# A minibinder on the edge of a thioesterase sheet

The surface covered on this bacterial thioesterase takes in an exposed β-strand, the loop that follows it, and a nearby glycine-rich helix with its preceding loop. A 72-residue minibinder lays its strand 1 along the target strand and its helix 2 alongside. All structures and binding effects here come from computation, and none from measurement.

Target: MSNSLNIETHKTINHNLCGTPKKISAGESLIEMKTTKDMAVDNKGLVHGGFIFGLADHAAMLAVNHPFVVLSGSSCRFLKPAMPGQLLIAEGKIIDEDGRKKTARVTVRRENEIIFTGDFTCVVLENHVLSPVQQSS

Starting binder: VTEETVERDIEELQKDGYAVIRFEFDPDLPEYILAQVQAVLEFFQSKGIDATLKIFKDEDGNLFAALIFFRI

Predicted starting complex, target first:
């Protein structure tokens, strides 16, 4: 249906550092990020794991795509390192729903190689009175 | 306190409004995994979120790292 992205959460997140959304549909997200030297932890070119996690978290939140979504937990696997100059593709997919609790599985790929996986347990809160996430971006 | 209670503590934390991020260790590359856990901690710190890092074993002897922070 729509070819425009209907982003309901993380609206002010830095796409250069946490990935650019490319596709959002019901229960699915696709986000890509070109890694840069600014993301490296040293001169040997290891991309800081925080950017990989941030990319994956972004994909999980956009798979749920609700203004009151919060992260409740995650089980993460760092499988392979990333280096500057690589195009990373994060795909998030809701794999389980139990009321307001939704589990999004994220894979981060470099070409055909999976470098990170994680299951993200998200909760969609009923109201915004307490700002369910400190960052409303 | 037994290793079993660590997993129950995680469930109770989540019920109390904390988020818990668990990282599986690769027994062949534990230092690499710890570096990634530290990087994720720094990610949350850069967002102004104060997270606590704990290392624990489950009943089967598998090592895990957990980052714990209050879900405001």
């Amino acid at each position: 249906m729509s070819n425009s992205l209907n982003i309901e959460t993380h609206k002010t997140i830095n796409h250069n550092l946490c990935g650019t959304p490319k596709k959002i549909s019901a229960g699915e997200s696709l986000i890509e990020m070109k890694t840069t030297k600014d993301m490296a932890v040293d001169n040997k070119g290891l991309v800081h794991g925080g950017f990989i996690f941030g990319l994956a978290d972004h994909a999980a939140m956009l798979a749920v795509n609700h203004p009151f979504v919060v992260l409740s937990g995650s089980s993460c696997r760092f499988l392979k390192p990333a280096m500057p100059g690589q195009l990373l593709i994060a795909e998030g997919k809701i794999i389980d729903e139990d009321g307001r609790k939704k589990t999004a599985r994220v894979t981060v790929r470099r070409e055909n190689e999976i470098i990170f996986t994680g299951d993200f347990t998200c909760v969609v809160l009923e109201n915004h009175v307490l700002s369910p996430v400190q960052q409303s971006s | 306190v037994t290793e079993e209670t660590v997993e129950r503590d995680i469930e109770e934390l989540q019920k109390d409004g904390y988020a818990v991020i668990r990282f599986e260790f690769d027994p062949d590359l534990p230092e690499y995994i710890l570096a990634q856990v530290q990087a994720v901690l720094e990610f949350f710190q850069s967002k102004g979120i104060d997270a606590t890092l704990k290392i624990f074993k489950d009943e089967d002897g598998n090592l895990f790292a957990a980052l714990i922070f209050f879900r405001i």

Every swap is in the binder. Each trial is compared with the parent, the best design up to that point.

## The paired strands and the patch beside them

Q: In trial 1, does p.Phe23Ile make the binder less sticky toward the target?

A: No, it is predicted to be stickier, and the swap is kept. On strand 1, Phe23 lies against target Cys76 and Phe78, whereas isoleucine touches only Phe78. A compact, β-branched side chain suits a strand and may fit better despite reaching less of the target.

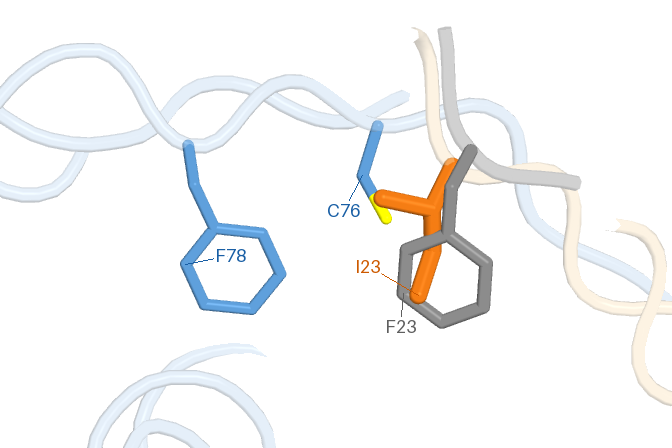
p.Phe23Ile near target Cys76 and Phe78, with the old side chain gray, the new one orange and target residues blue. Throughout, dashed lines are the polar contacts of just the one model drawn; the text follows the consensus of the predictions, so the two can differ.

Q: Do p.Ile10Arg, p.Glu24Asp and p.Ala39Gly, in trial 2, improve recognition of the target?

A: Yes, predicted recognition improves, and all three are carried forward. Asp24 preserves glutamate's backbone bond to target Cys76 and salt bridge to Arg77. In helix 2, Gly39 only grazes target His48 and Gly49, where alanine rested. Position 10, in helix 1, has no lasting contact either way. The binder's N-terminus gains contacts while strand 1 loses those to target Ser72, and no single swap can be credited.

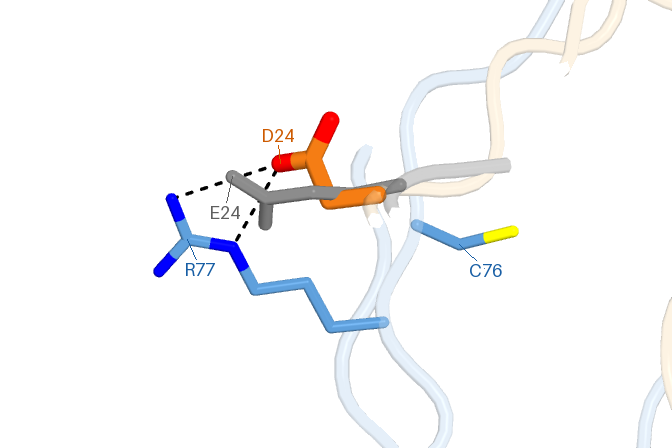
p.Glu24Asp with target Cys76 and Arg77.

Q: Set p.Ile33Gln, trial 3, against the parent: which binds more strongly?

A: The variant is predicted to be far stronger and becomes the parent. Ile33, in helix 2, leans on target Phe78, while glutamine hydrogen-bonds to that residue's backbone. An amide can satisfy a backbone group that hydrocarbon cannot, which probably helps. The binder also shifts and recovers its contacts with target Ser72.

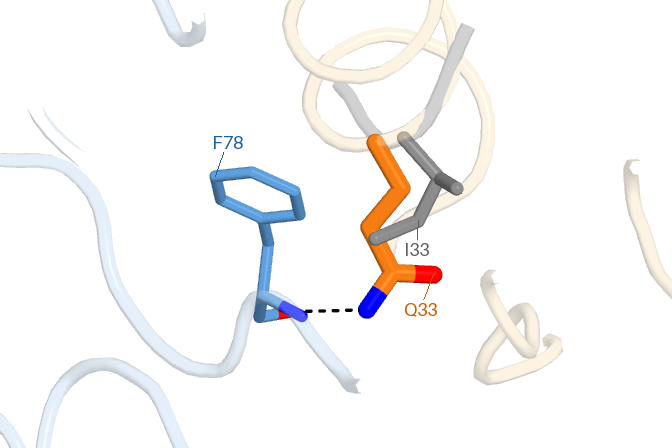
p.Ile33Gln beside target Phe78.

## Helix 2 and the neighbouring strand

Q: Are p.Arg22Ser, p.Tyr32Asp and p.Glu42Asp, in trial 4, predicted to strengthen or weaken binding?

A: They are predicted to weaken it greatly, so the parent stays. In helix 2, Tyr32 covers target Leu46, Phe78, Lys80 and Pro81 and bonds to the Lys80 backbone. Aspartate merely brushes Leu46. Binder Ser22 keeps the strand pairing, and binder Asp42 keeps the bond to target His48. Putting a short, charged group on a largely nonpolar patch is the likeliest cost, though it is not isolated.

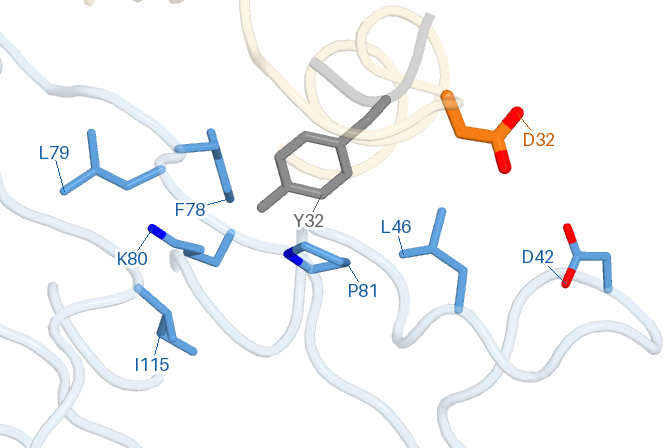
p.Tyr32Asp with target Leu46, Phe78, Lys80 and Pro81.

Q: With p.Ile21Val, p.Gln33Leu and p.Gly39Gln, does the trial 5 binder become less sticky?

A: Yes, much less in the prediction, and the swaps are dropped. No reliable bound arrangement emerges, so explanations are tentative. Valine shortens a strand 1 side chain that reaches target Phe53, leucine cannot make Gln33's bond to target Phe78, and glutamine adds bulk close to target Gly49 and Gly50.

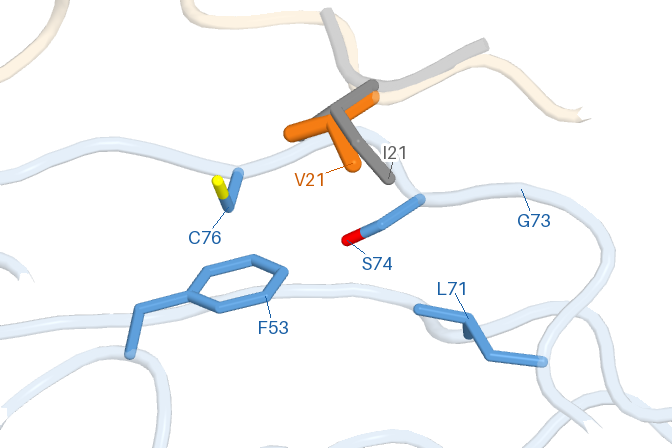
p.Ile21Val with target Phe53, Leu71, Gly73 and Ser74.

Q: Does trial 6, with p.Tyr32Phe, p.Phe43Tyr and p.Lys47Met, confer improved recognition?

A: No, predicted recognition worsens sharply, and the parent stands. Phe32 covers the same patch plus target Leu79 but loses the bond to Lys80. Tyr43 still lies on target Gly50, Phe53 and Gly54. Met47 gives up lysine's contact with target Ser137, and strand 1 lets go of target Ser72. These three helix 2 swaps preserve much of the packing, so lost hydrogen bonds may be responsible.

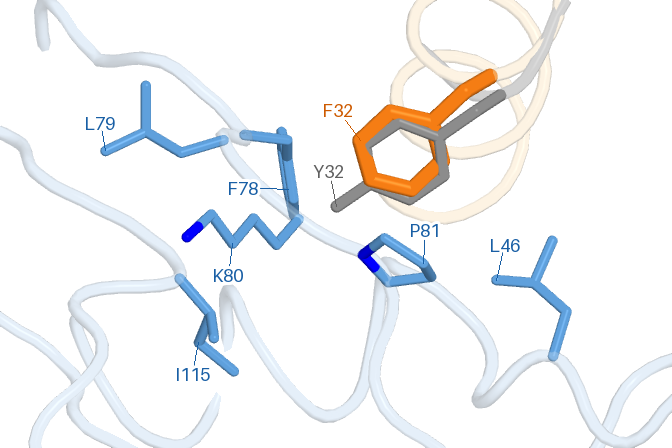
p.Tyr32Phe with target Leu46 and Phe78 through Pro81.

Q: Which binds more strongly, the parent or p.Lys47Ser in trial 7?

A: The parent, by a wide predicted margin, so it remains. Lys47 hydrogen-bonds to the backbone of Ser137, the target's last residue, and serine makes no stable contact. The binder shifts, and its Gln36 leaves target Gly49. Lysine may supply a combination of reach and charge that serine and methionine lack, although contacts with a chain end are uncertain.

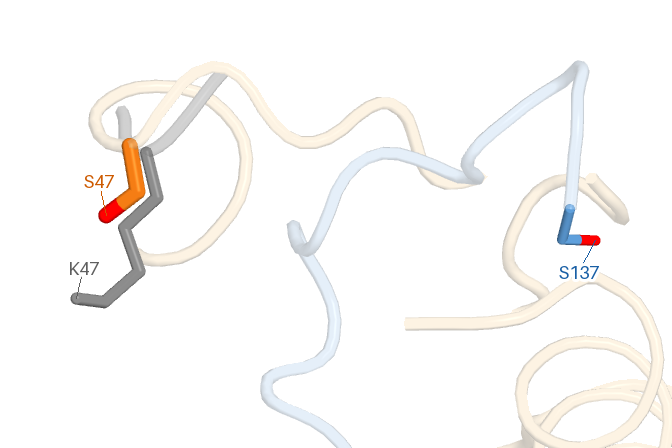
p.Lys47Ser and target Ser137.

Q: Is p.Glu42Gln, trial 8, predicted to strengthen or weaken binding?

A: It is predicted to weaken it considerably and is discarded. Both side chains hydrogen-bond from helix 2 to target His48, but only glutamate also nestles against it. Binder Ile21 loses target Gly73 too. A carboxylate may be the better partner for histidine, though these small contact changes hardly explain so large a drop.

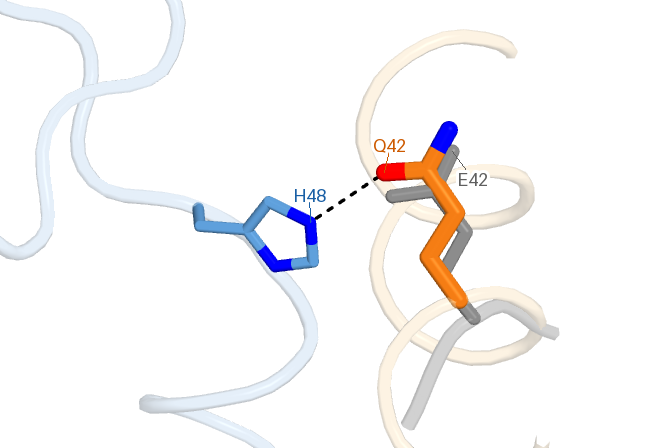
p.Glu42Gln beside target His48.

Q: Does p.Tyr32Phe by itself, in trial 9, leave the binder less sticky?

A: Yes, it is modelled as far less sticky, and this parent keeps its tyrosine. The ring still covers target Leu46, Phe78, Lys80 and Pro81, but without the hydroxyl the bond to the Lys80 backbone disappears. The binder moves, releasing target Ser72 and Gly49. In this parent, the hydroxyl seems to help hold the binder in position.

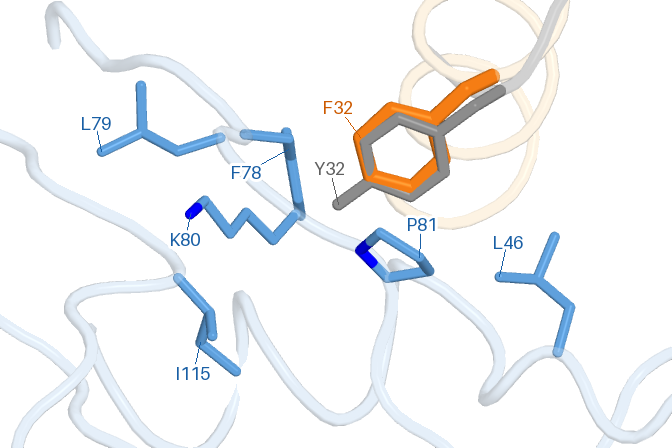
p.Tyr32Phe with target Leu46, Phe78, Lys80 and Pro81.

Q: Do p.Arg22Pro, p.Asp24Thr and p.Gln36Asn improve recognition in trial 10?

A: No, predicted recognition is far worse, and none is kept. The model finds no dependable placement for the binder. Arg22 pairs with target Ser74 and Cys76 through its backbone, and proline, lacking an amide hydrogen, would be expected to disrupt that. Threonine also removes a negative charge near target Arg77, and asparagine shortens helix 2's reach toward target Gly49 and Phe78. Their separate effects are unknown.

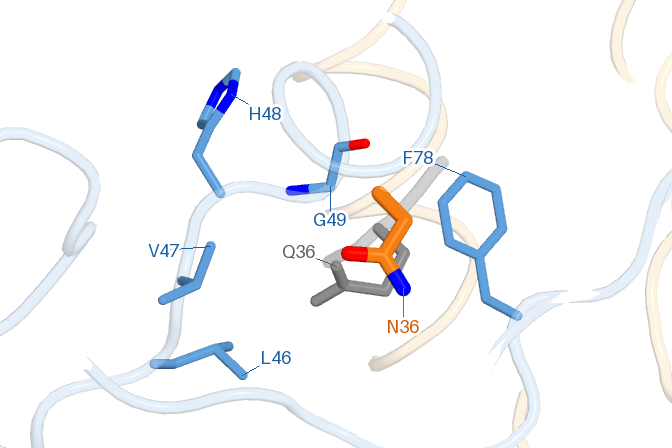
p.Gln36Asn with target Leu46 through Gly49 and Phe78.

Q: Compare p.Phe43Leu, trial 11, with the parent: which binds more strongly?

A: The parent is predicted to be much stronger and is retained. Phe43 spreads across Gly50, Phe53 and Gly54 of the target helix, while leucine reaches only Gly50. Glycines leave an open surface that suits a flat ring. Here the binder also shifts and loses target Ser72, so the cost may extend beyond local packing.

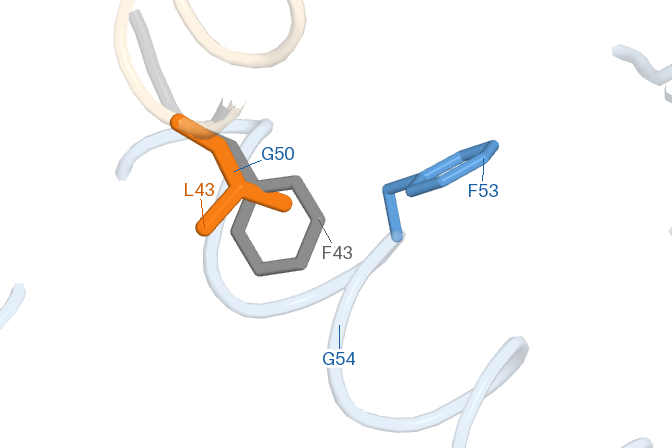
p.Phe43Leu against target Gly50, Phe53 and Gly54.

Q: Is p.Tyr18Phe, in trial 12, predicted to strengthen or weaken binding?

A: It is predicted to weaken it greatly, leaving the parent in place. Tyr18, on strand 1, only skims target Ser72, and phenylalanine has no consistent contact. The binder moves, its Ala19 and Val20 lose Ser72, and its Gln36 loses target Gly49. Why one peripheral hydroxyl matters so much is unclear.

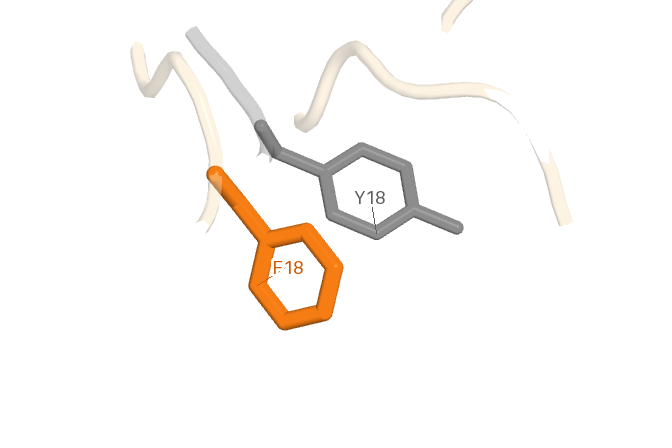
p.Tyr18Phe, with no target residue near enough to draw.

## The loops and the outer surface

Q: In trial 13, do p.Leu29Gln, p.Tyr32Phe and p.Glu59Lys make the binder less sticky?

A: No, it is predicted to be stickier, and all three enter the parent. In the loop before helix 2, Leu29 hardly meets target Leu79, whereas glutamine hydrogen-bonds to its backbone. Phe32 loses the bond to target Lys80 but adds packing on Leu79, and binder Gln36 gains a bond to the target's Val47 backbone. Loop position 59 makes no lasting contact. The new bonds may compensate for the hydroxyl missed in trial 9, but Gln29's contribution is not isolated.

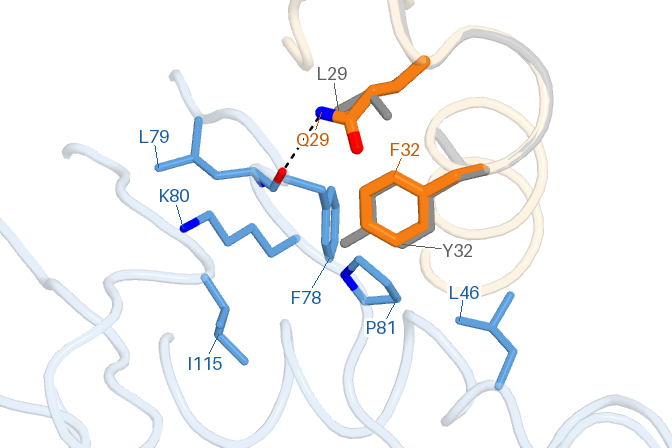
p.Tyr32Phe and p.Leu29Gln with target Leu46 and Phe78 through Pro81.

Q: Does trial 14, with p.Asp9Thr, p.Ser46Ala and p.Leu63Asn, improve recognition?

A: No, computed recognition falls steeply, and the swaps are set aside. They lie in helix 1, helix 2 and a loop, and none holds a target contact before or after. Binder Gln36 switches its bond from target Val47 to Gly49, and Ile21 loses target Gly73. The contacts offer little explanation, though an effect on the binder's fold is possible.

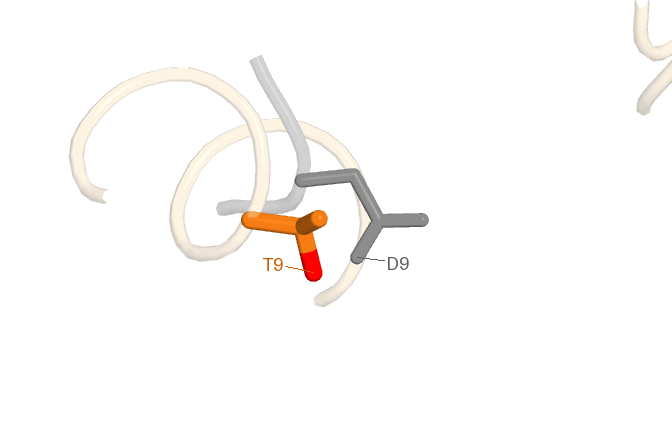
p.Asp9Thr, with the old binder laid onto the new pose and no target residue near enough to draw.

Q: Which binds more strongly, p.Ile49Lys in trial 15 or the parent?

A: Neither; their predicted binding looks equivalent, so the parent stays. This loop position has no sustained target contact with either residue, which probably explains why it tolerates a charge.

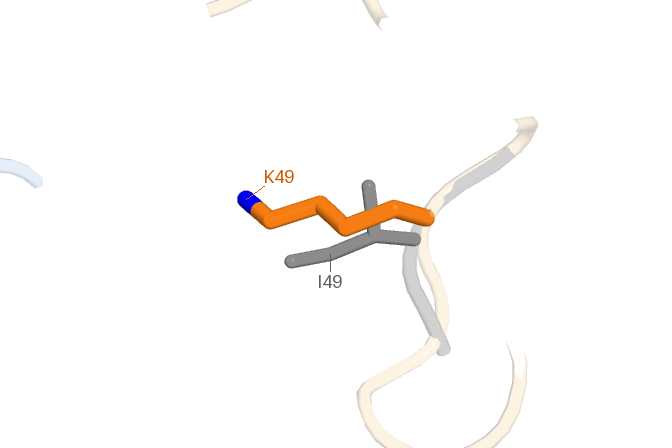
p.Ile49Lys, with no target residue within drawing range.

## The rings along the interface

Q: Are p.Glu7Arg, p.Gln38Glu and p.Phe43Leu, in trial 16, predicted to strengthen or weaken binding?

A: Neither; predicted binding stays about the same, and they are not adopted. Helical positions 7 and 38 make no firm target contact. Leu43 again keeps only target Gly50, while binder Arg10 gains a bond to target Ser75. That bond, the accompanying swaps or the newer parent may offset the packing loss seen in trial 11.

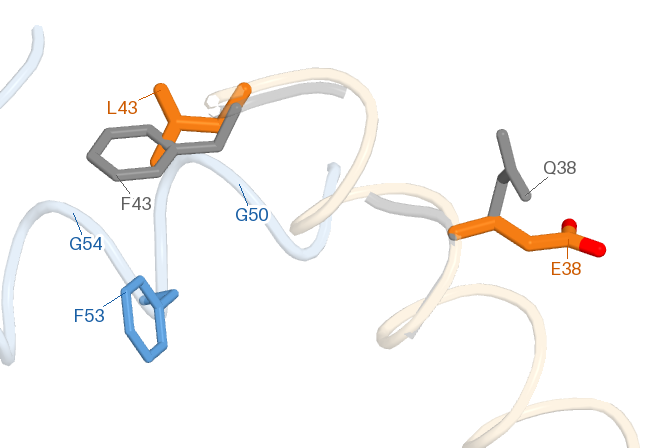
p.Phe43Leu and p.Gln38Glu, with target Gly50, Phe53 and Gly54.

Q: With p.Arg22Ser, p.Asp24Ile and p.Phe32Ile, is the trial 17 binder less sticky?

A: Yes, far less by prediction, and the parent holds. Ser22 and Ile24 preserve the backbone pairing and touch target Ser75 and Arg77, respectively. Ile32, however, retains only target Pro81 from the ring's broad patch, and helix 2 loses its bonds to target Val47 and Gly50. Nonpolar character alone seems insufficient at position 32, although the strand swaps may share the blame.

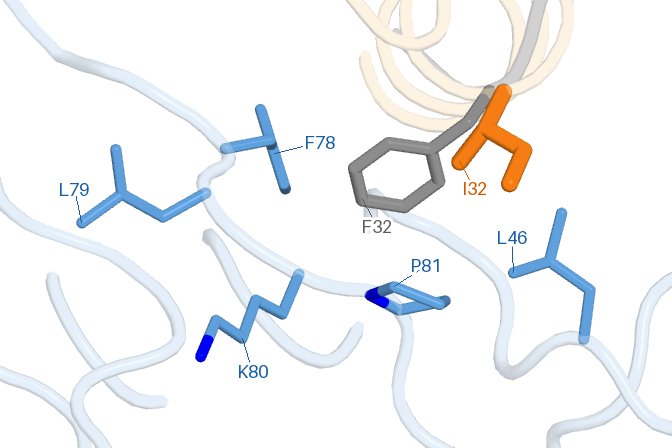
p.Phe32Ile with target Leu46 and Phe78 through Pro81.

Q: Do p.Phe25Tyr, p.Phe32Arg and p.Phe43Glu, in trial 18, improve recognition?

A: No, predicted recognition is much worse, and the parent is unchanged. On strand 1, Tyr25 loses phenylalanine's backbone bond to target Arg77. Arg32 only brushes target Leu46 and Pro81, and Glu43 keeps just target Gly50. The binder shifts, again losing the helix 2 bonds. Charged groups probably suit these two ring sites poorly, but the effects cannot be separated.

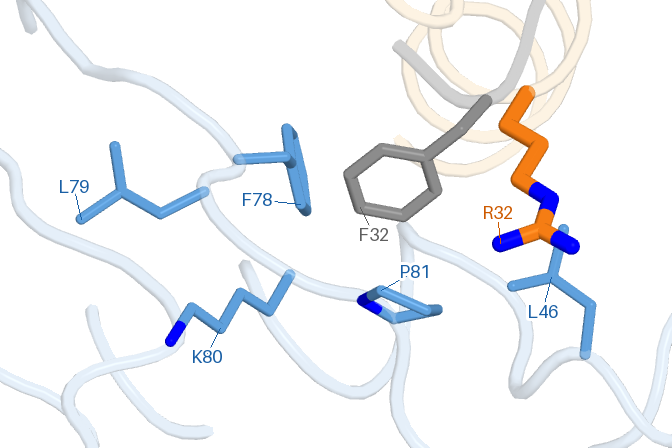
p.Phe32Arg with target Leu46 and Phe78 through Pro81.

## The whole interface

The best design comes from trial 13. It carries p.Ile10Arg, p.Phe23Ile, p.Glu24Asp, p.Leu29Gln, p.Tyr32Phe, p.Ile33Gln, p.Ala39Gly and p.Glu59Lys, and is predicted to bind far better than the start, with a confidently modelled interface.

Final binder: VTEETVERDREELQKDGYAVIRIDFDPDQPEFQLAQVQGVLEFFQSKGIDATLKIFKDKDGNLFAALIFFRI

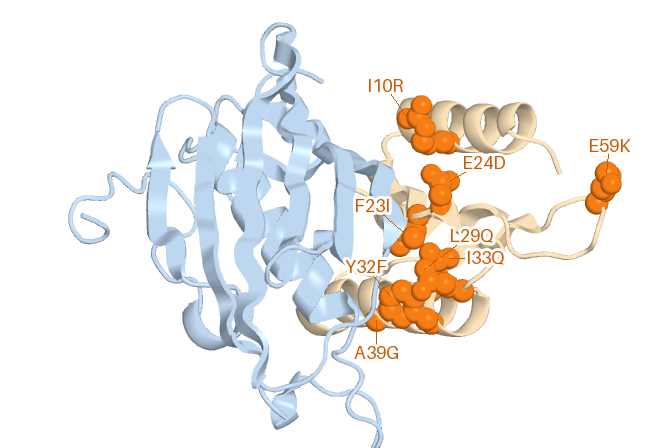
The final complex, with the target pale blue, the binder pale orange and side chains that differ from the start as orange spheres.

The predictions favor a binder strand whose backbone at positions 20, 22 and 24 pairs with target Ser72, Ser74 and Cys76. Nonpolar binder residues Ile21, Ile23, Val40 and Phe44 cover target Phe53 and Phe78.

They also favor an aromatic ring at binder position 32, over target Leu46 and Phe78 through Pro81. Phenylalanine succeeds there only alongside Gln29 and Lys59, and tyrosine is otherwise preferred. Glutamines at 29, 33 and 36 bond to exposed target backbone, with the clearest evidence for Gln33. Against the target helix and its preceding loop, the favored binder has a small Gly39, Glu42 for target His48, and Phe43, whose advantage depends on context.

The predictions argue against proline in the paired strand, small or charged side chains at 32, and replacing binder Tyr18 or Lys47 simply because they look peripheral.